# Reading a nanobody's interface with a cupin domain protein

Our starting design is a nanobody modelled against strands and an adjoining loop of its target, a cupin domain protein from Methanomicrobiales. However plausible they look, the structures and binding effects described here are computed predictions, not measurements.

Target sequence: MKITRLFTGSDDRSHFEDIEIPFEPREAFGFFTIPEPAKAVFFRENPPGYVYPWHTVVCREYVVVIDGEAEIEAGSGEKRTFKKGDVLLAEDLTGQGHRTRVLGKKVWRQLFVTLP

Starting nanobody: QLQLVETGGGLVKPGGSLRLSCVVSGFTFSDAIMAWVRQAPGKELEWVSSINGKTGDAYYEDSVKGRFTISTDNAKNTLYLQMSSLKPEDTAVYYCAREDQRPGGPPRLHWGQGTQVTVSS

Here is the predicted structure of the unmutated complex.
């Protein structure tokens, strides 16, 4: 499964990276990724036009986009758009962090899974 | 206990200016996201502006860009909204808000009581 990773590089700026989470062959009923311990699950909505200023995350987290669209800018200056079905692993715990701008006219709805 | 207290509202003519203040007590500003939101009579809450209190990185909703300026004074634990070229459509109760991230859980959101801004002839 291909997802986007956001992390702090050695330059104290956040960067995007495409990563693969492999499915393990198990049985005829399907394939599973390796289980990860999780801490909490919660949802967030942001209104159209909202801008969340530059910030870091306070813990590692998966962000799953349920609906809407937003642009995230990394400290590197790279911008990526996240929309329904996209998965972000946010790990920029230090440095400049990232900035998020809600695009379009829909509420941007997200599922968060925080990690230890 | 965290408290946010807004002041500086009032009656002003179209084209006029006001400066809103929000004094924050009980926490330091560092690393918090601060915001102004408003509610016009009979309308839903509307996000106006947000700022990172540490860096000064600031953003505005489209209808106020170029007219409003959000800022902080970390030494005074105060958030400001400088409003100019005010229009009747800016009439609302203005609230100061603060978002604090929590490890492993949703952010906490804190609100002030609001201050009334009225723009009329």
């Amino acid at each position: 499964m291909k997802i986007t990773r956001l992390f702090t590089g050695s330059d104290d700026r956040s960067h995007f990276e495409d990563i693969e989470i492999p499915f393990e062959p198990r049985e005829a009923f399907g394939f599973f990724t390796i289980p990860e311990p999780a801490k909490a699950v919660f949802f967030r909505e942001n209104p159209p036009g909202y801008v969340y200023p530059w910030h870091t995350v306070v813990c590692r987290e998966y962000v799953v986009v349920i609906d809407g669209e937003a642009e995230i800018e990394a400290g590197s200056g790279e911008k990526r758009t996240f929309k329904k079905g996209d998965v972000l692993l946010a790990e920029d715990l230090t440095g400049q962090g990232h900035r998020t701008r809600v695009l379009g006219k829909k509420v941007w709805r997200q599922l968060f899974v925080t990690l230890p | 206990q965290l408290q946010l207290v807004e002041t500086g509202g009032g009656l002003v003519k179209p084209g006029g200016s006001l400066r809103l203040s929000c004094v924050v007590s009980g926490f330091t500003f560092s690393d918090a996201i601060m915001a102004w939101v408003r509610q016009a009579p009979g309308k839903e809450l509307e996000w106006v502006s947000s700022i990172n209190g540490k860096t000064g990185d600031a953003y505005y909703e489209d209808s106020v860009k170029g007219r409003f300026t959000i800022s902080t004074d970390n030494a005074k634990n105060t958030l400001y909204l400088q409003m100019s070229s005010l229009k009747p459509e800016d009439t609302a109760v203005y609230y100061c808000a603060r978002e604090d991230q929590r490890p492993g859980g949703p952010p906490r959101l804190h609100w002030g009581q609001g201050t009334q801004v009225t723009v009329s002839s």

Numbering runs sequentially along each chain, without an antibody scheme. The binder's Ile33, in CDR1, rests on target Tyr52 and Pro53, while framework Trp47 covers target Gly49, Tyr50 and Val51. In CDR2, Ser50 hydrogen-bonds to the target backbone at Val51, and Asn52 and Asp57 do so at Trp54. Binder Tyr59 lies against target Val51, Pro53 and Arg99.

In CDR3, Glu99 forms a salt bridge with target Arg44 and a hydrogen bond with target Tyr52. Binder Gln101 and Pro103 meet target Val58, and binder Pro106 and Pro107 sit on target Phe42.

Each mutant is built from the best design so far, the template, and replaces it only if predicted to bind better. Otherwise its substitutions are dropped.

## E99L and P103G

What happens to binding if we go with E99L and P103G?

Prediction: It gets much weaker. No reliable pose emerges. Leucine cannot reproduce Glu99's polar bonds to target Arg44 and Tyr52, and glycine lacks the ring that meets target Val58, so either loss could matter.

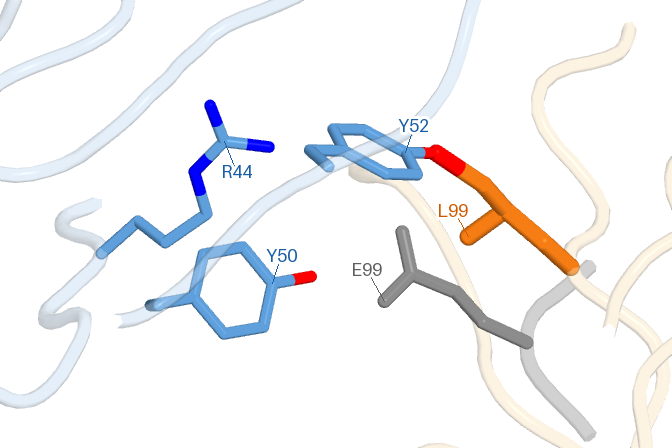
E99L beside target Arg44, Tyr50 and Tyr52, with the old side chain gray, the new one orange and target residues blue. Throughout, dashed lines are the polar contacts of just the one model drawn; the text counts only contacts that most of the models share.

## R102K and P103A

Is the R102K and P103A mutant affinity-enhancing, affinity-reducing or neutral?

Prediction: Affinity-reducing. In the template, Arg102 grazes target Val58 and Pro103 rests against it. Lysine preserves the charge, but the mutant cannot be placed with confidence, leaving the cause open.

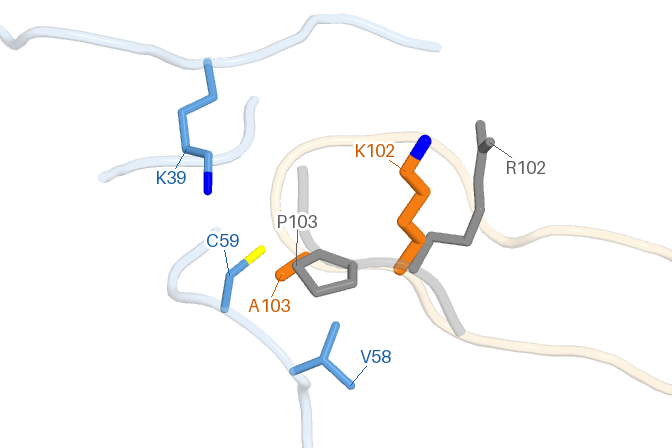
R102K and P103A near target Lys39, Val58 and Cys59.

## D57Q and P106L

How do D57Q and P106L look for binding?

Prediction: Very poor; binding deteriorates sharply. Binder Asp57 bonds to the backbone of target Trp54, and binder Pro106 lies on target Phe42. A longer side chain or a looser loop might disturb these contacts, though there is no dependable pose to check.

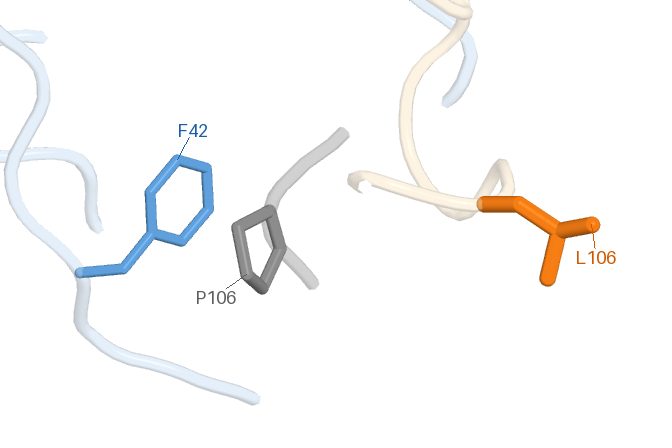
P106L by target Phe42, overlaid on the template's pose.

## Q101I and G104T

How would Q101I and G104T change the interaction?

Prediction: They would weaken it greatly. The mutant's placement is uncertain. Isoleucine cannot supply Gln101's side-chain hydrogen bond to the backbone of target Thr56, while threonine may strain the loop where Gly104 skims the target.

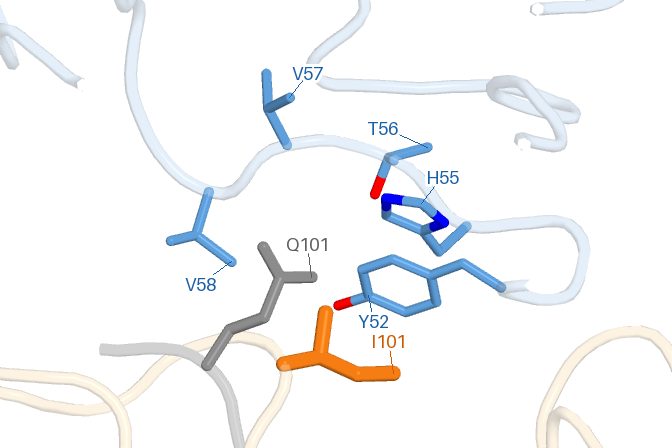
Q101I near target Tyr52, Thr56 and Val58, overlaid on the template's pose.

## S50G and G105S

Do S50G and G105S hold the target more firmly than the template does?

Prediction: No, far less firmly. Glycine removes the hydroxyl that bonds to target Val51's backbone, and serine may restrict the loop beside target Phe42. Without a trustworthy pose, both explanations are tentative.

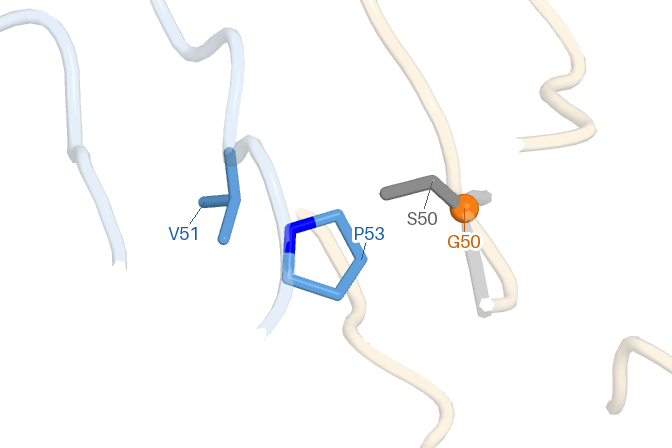
S50G beside target Val51 and Pro53.

## Y59V and L109I

Would you expect Y59V and L109I to help the binder engage?

Prediction: Yes, they should help, and this mutant becomes the template. Val59 keeps tyrosine's contacts with target Val51 and Pro53 but gives up those with target Arg99. Binder Asp57 gains contact with target Pro53, while binder Trp47 loses target Gly49 and binder Ser50 loses its hydrogen bond. Compact valine may suit this nonpolar patch, but L109I could contribute despite making no lasting contact.

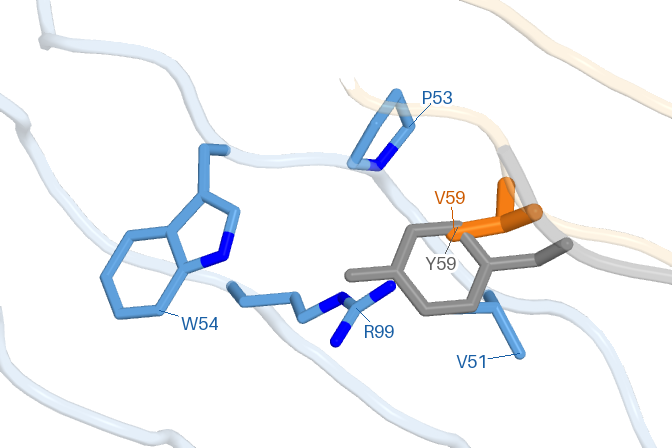
Y59V among target Val51, Pro53, Trp54 and Arg99.

## T55N and P103A

What happens to binding with T55N and P103A?

Prediction: It improves, and both substitutions join the template. Where Thr55 only brushes target Trp54, Asn55 hydrogen-bonds to its backbone. Ala103 touches target Val58 more lightly than proline does. The amide's longer reach plausibly helps, although the two effects cannot be separated.

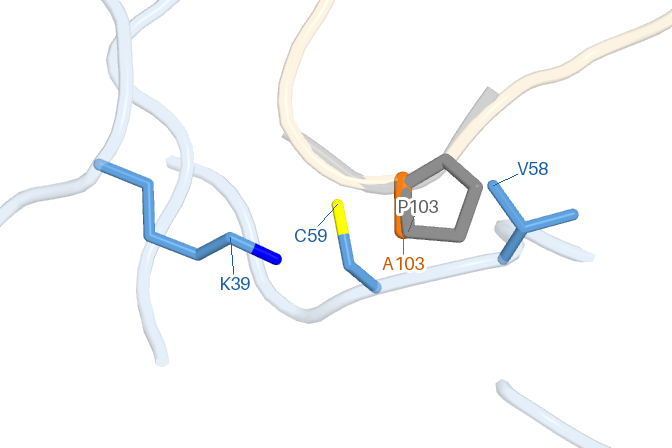
P103A near target Lys39, Val58 and Cys59.

## S50I and D57G

How would you classify S50I with D57G: enhancing, reducing or neutral?

Prediction: Strongly affinity-reducing. Ile50 adds contact with target Tyr50, but Gly57 surrenders aspartate's bond to the target's Trp54 backbone and the salt bridge it now makes with target Arg99. Binder Ile33 and Gln101 also lose contacts. The extra packing apparently cannot compensate.

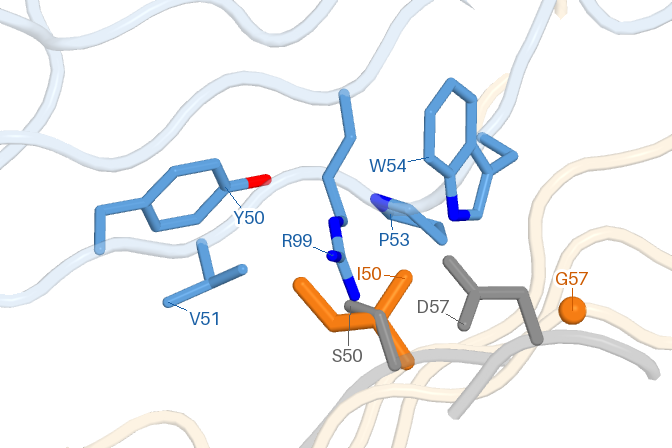
S50I and D57G with target Tyr50, Pro53, Trp54 and Arg99.

## E99Q and Q101R

How does E99Q with Q101R look for binding?

Prediction: Poor; binding deteriorates. Arg101 preserves the contacts with target Thr56 and Val58, whereas neutral Gln99 loses the bonds to target Arg44 and Tyr52. The missing negative charge is the likelier cause, though it is not tested alone.

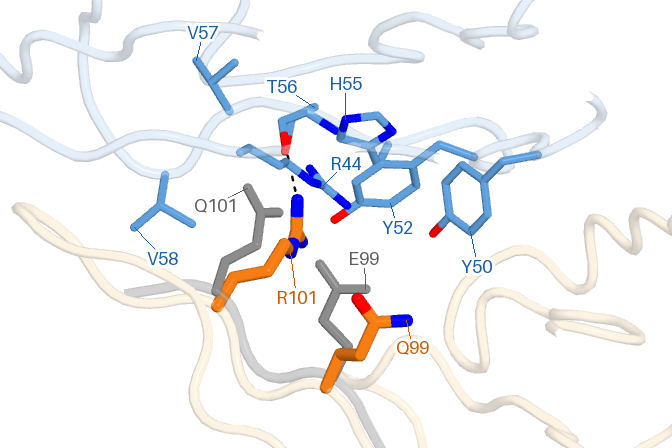
E99Q and Q101R with target Arg44, Tyr52, Thr56 and Val58.

## V59M and G105F

How would V59M and G105F alter the interaction?

Prediction: They would weaken it severely. No convincing arrangement is found. Methionine may overfill valine's place on target Val51 and Pro53, or phenylalanine may not fit where glycine passes target Ala40, Phe42 and Thr114.

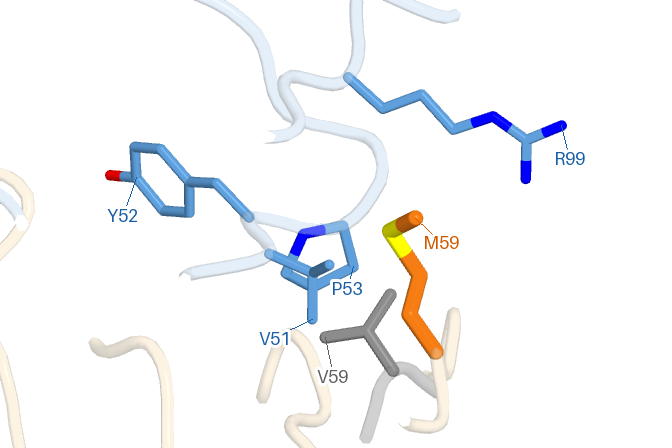
V59M beside target Val51, Tyr52, Pro53 and Arg99.

## E99V and P106V

Is the target held more firmly after E99V and P106V?

Prediction: No, much less firmly. The new contacts are unresolved, but valine can neither pair with target Arg44 as glutamate does nor stiffen the loop over target Phe42 as proline presumably does.

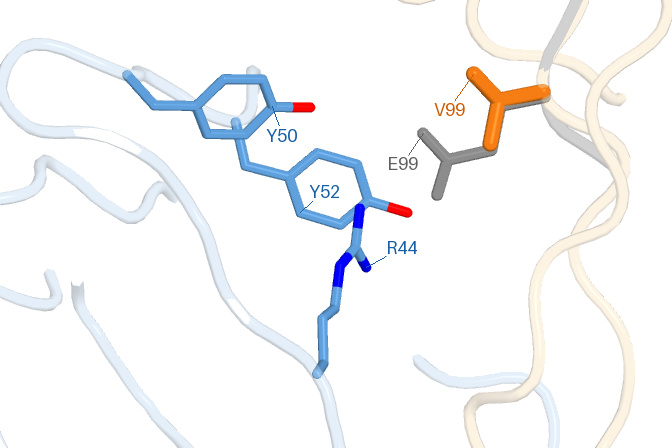
E99V near target Arg44, Tyr50 and Tyr52, overlaid on the template's pose.

## A103I and G104T

Should A103I and G104T help engagement?

Prediction: No, they should hinder it. Ile103 improves on alanine's glancing contacts, settling against target Cys59 and bonding through its backbone to target Thr114. Thr104 retains only a light touch on target Ala40. The contacts do not explain the decline; perhaps the loop needs glycine's flexibility.

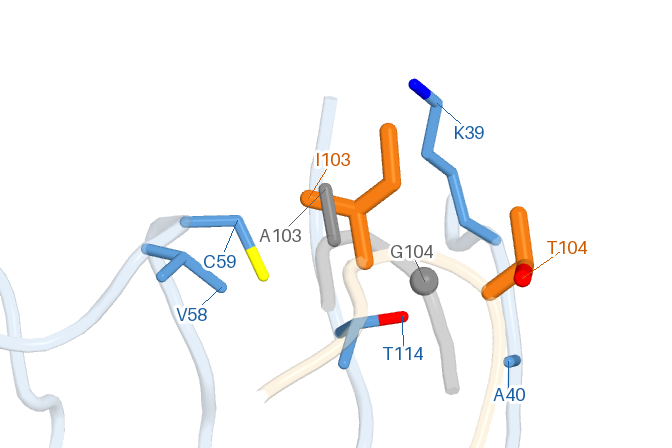
A103I and G104T near target Ala40, Cys59 and Thr114.

## Q101P and A103P

What happens if we choose Q101P and A103P?

Prediction: Very little; binding is roughly unchanged, so the template stays. Pro101 loses the hydrogen bond to target Thr56 but still leans on target Val58, and Pro103 touches as lightly as alanine. Either that bond is dispensable or added rigidity may offset its loss.

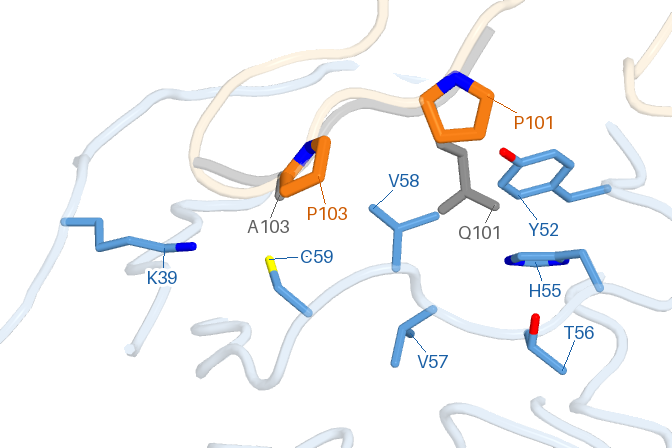
Q101P and A103P with target Thr56, Val58 and Cys59.

## S50Y and A103M

Do S50Y and A103M enhance affinity, reduce it or leave it alone?

Prediction: They reduce it greatly. The new tyrosine reaches target Tyr50, and methionine lies against target Val58 and Cys59. However, binder Ile33 and Trp47 lose contacts, and binder Asp57 loses its salt bridge. Added bulk may push the existing interface out of place.

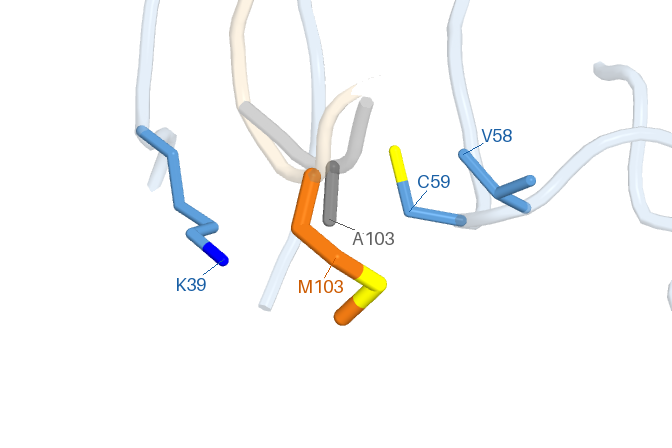
A103M beside target Lys39, Val58 and Cys59.

## A32P and G53P

How do A32P and G53P look for binding?

Prediction: Promising; binding improves, making this mutant the template. Neither binder position has a persistent target contact before or after, so contacts offer no explanation. Proline restricts the backbone and might steady CDR1 or CDR2 in a useful shape.

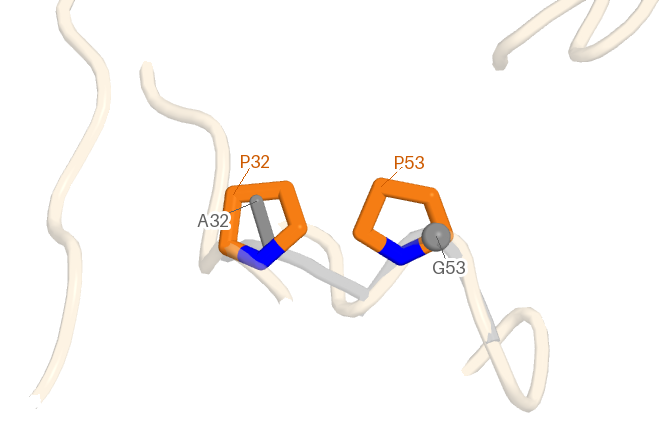
A32P and G53P, with no target residue near enough to draw.

## I33L and E99Y

How would I33L and E99Y affect the interaction?

Prediction: They would weaken it greatly. The pose is uncertain. Tyrosine removes the charge facing target Arg44, while leucine may fit target Tyr52 and Pro53 less well than isoleucine.

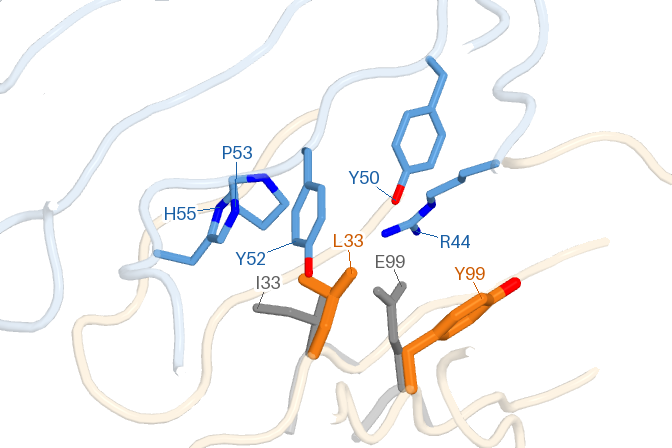
I33L and E99Y near target Arg44, Tyr52 and Pro53, overlaid on the template's pose.

## A58Y and Q101F

Do A58Y and Q101F give a firmer hold than the template's?

Prediction: No, a far looser one. Tyr58 turns a faint contact with target Arg99 into a hydrogen bond from its own backbone. Phe101 adds contact with target Tyr52 but loses the bond to target Thr56, and binder Asn52 slips off target Pro53. Since the Q101P mutant tolerates losing that bond, aromatic bulk may be the problem.

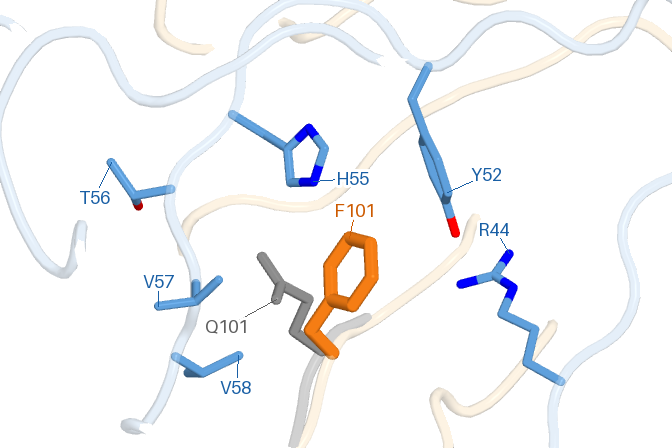
Q101F among target Tyr52, Thr56 and Val58.

## G105E and P107E

Would you expect G105E and P107E to aid engagement?

Prediction: No, they should hinder it badly. Glu105, like glycine, only skims target Phe42. Glu107 trades proline's contact with that ring for a salt bridge to target Arg44, and binder Glu99 shifts its hydrogen bond from target Tyr52 to Tyr50. Crowding acids beside an aromatic patch probably costs more than the bridge returns.

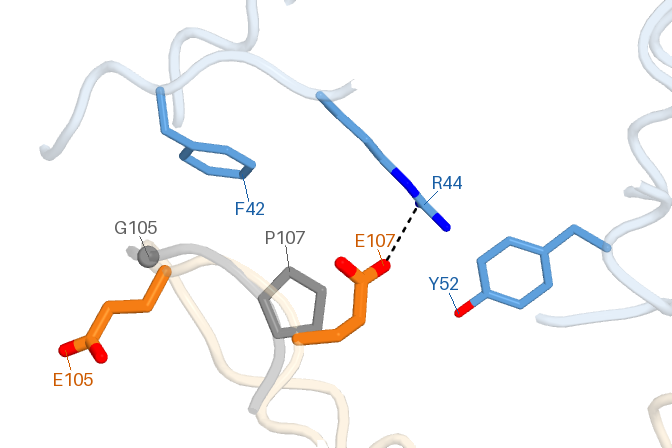
G105E and P107E with target Phe42, Arg44 and Tyr52.

## S50W and D57S

What becomes of binding with S50W and D57S?

Prediction: It gets much weaker. Binder Trp50 adds contact with target Tyr52, and Ser57 keeps the bond to target Trp54 but cannot form the salt bridge with target Arg99. Binder Val59 and Ala103 gain contacts while Asn52 loses packing. Bulk, lost charge or both may be responsible.

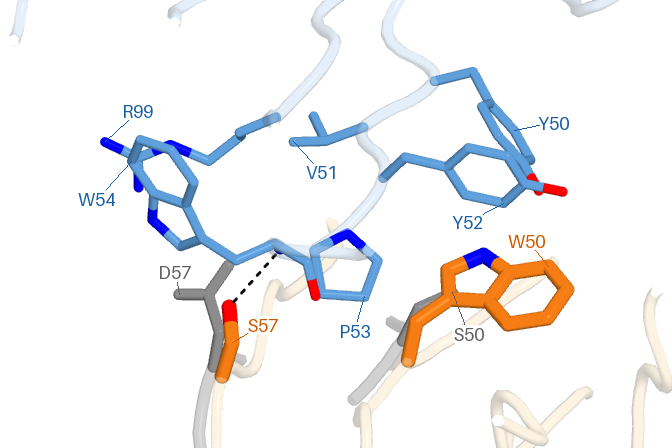
S50W and D57S with target Tyr52, Pro53, Trp54 and Arg99.

## Y59V, L109I, T55N, P103A, A32P and G53P together

The best design carries these substitutions and is predicted to bind far better than the start, with moderate confidence in its modelled interface.

Final nanobody: QLQLVETGGGLVKPGGSLRLSCVVSGFTFSDPIMAWVRQAPGKELEWVSSINPKNGDAVYEDSVKGRFTISTDNAKNTLYLQMSSLKPEDTAVYYCAREDQRAGGPPRIHWGQGTQVTVSS

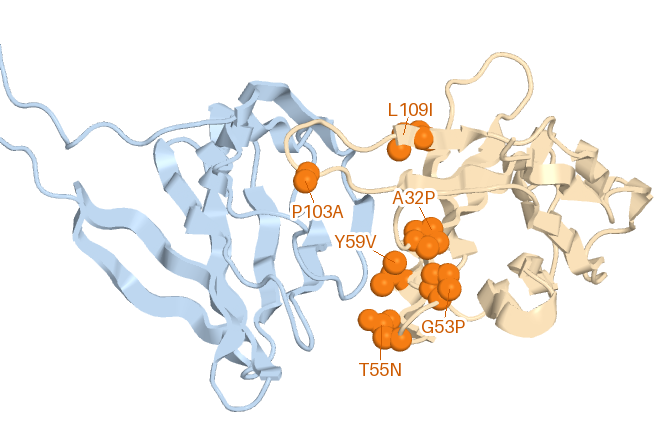
The final complex, with the target pale blue, the binder pale orange and the substituted side chains as orange spheres.

What, then, does this target want? Because the substitutions come in pairs, preferences at single positions remain inferences. The predictions favor acids at binder positions 57 and 99, facing target Arg99 and Arg44 respectively, and asparagines at binder 52 and 55 to bond with the target's Trp54 backbone.

They also favor nonpolar cover: binder Ile33, Trp47 and Val59 along target Gly49 to Pro53, and binder Pro106 and Pro107 on target Phe42. Around these contacts, the binder fares best with small Ser50, a modest side chain at 101, glycines at 104 and 105, and prolines at 32 and 53.

The predictions argue against removing either acid, enlarging binder position 50, or placing bulk or charge beside target Phe42. A new contact is no bargain if it displaces those already carrying the interface.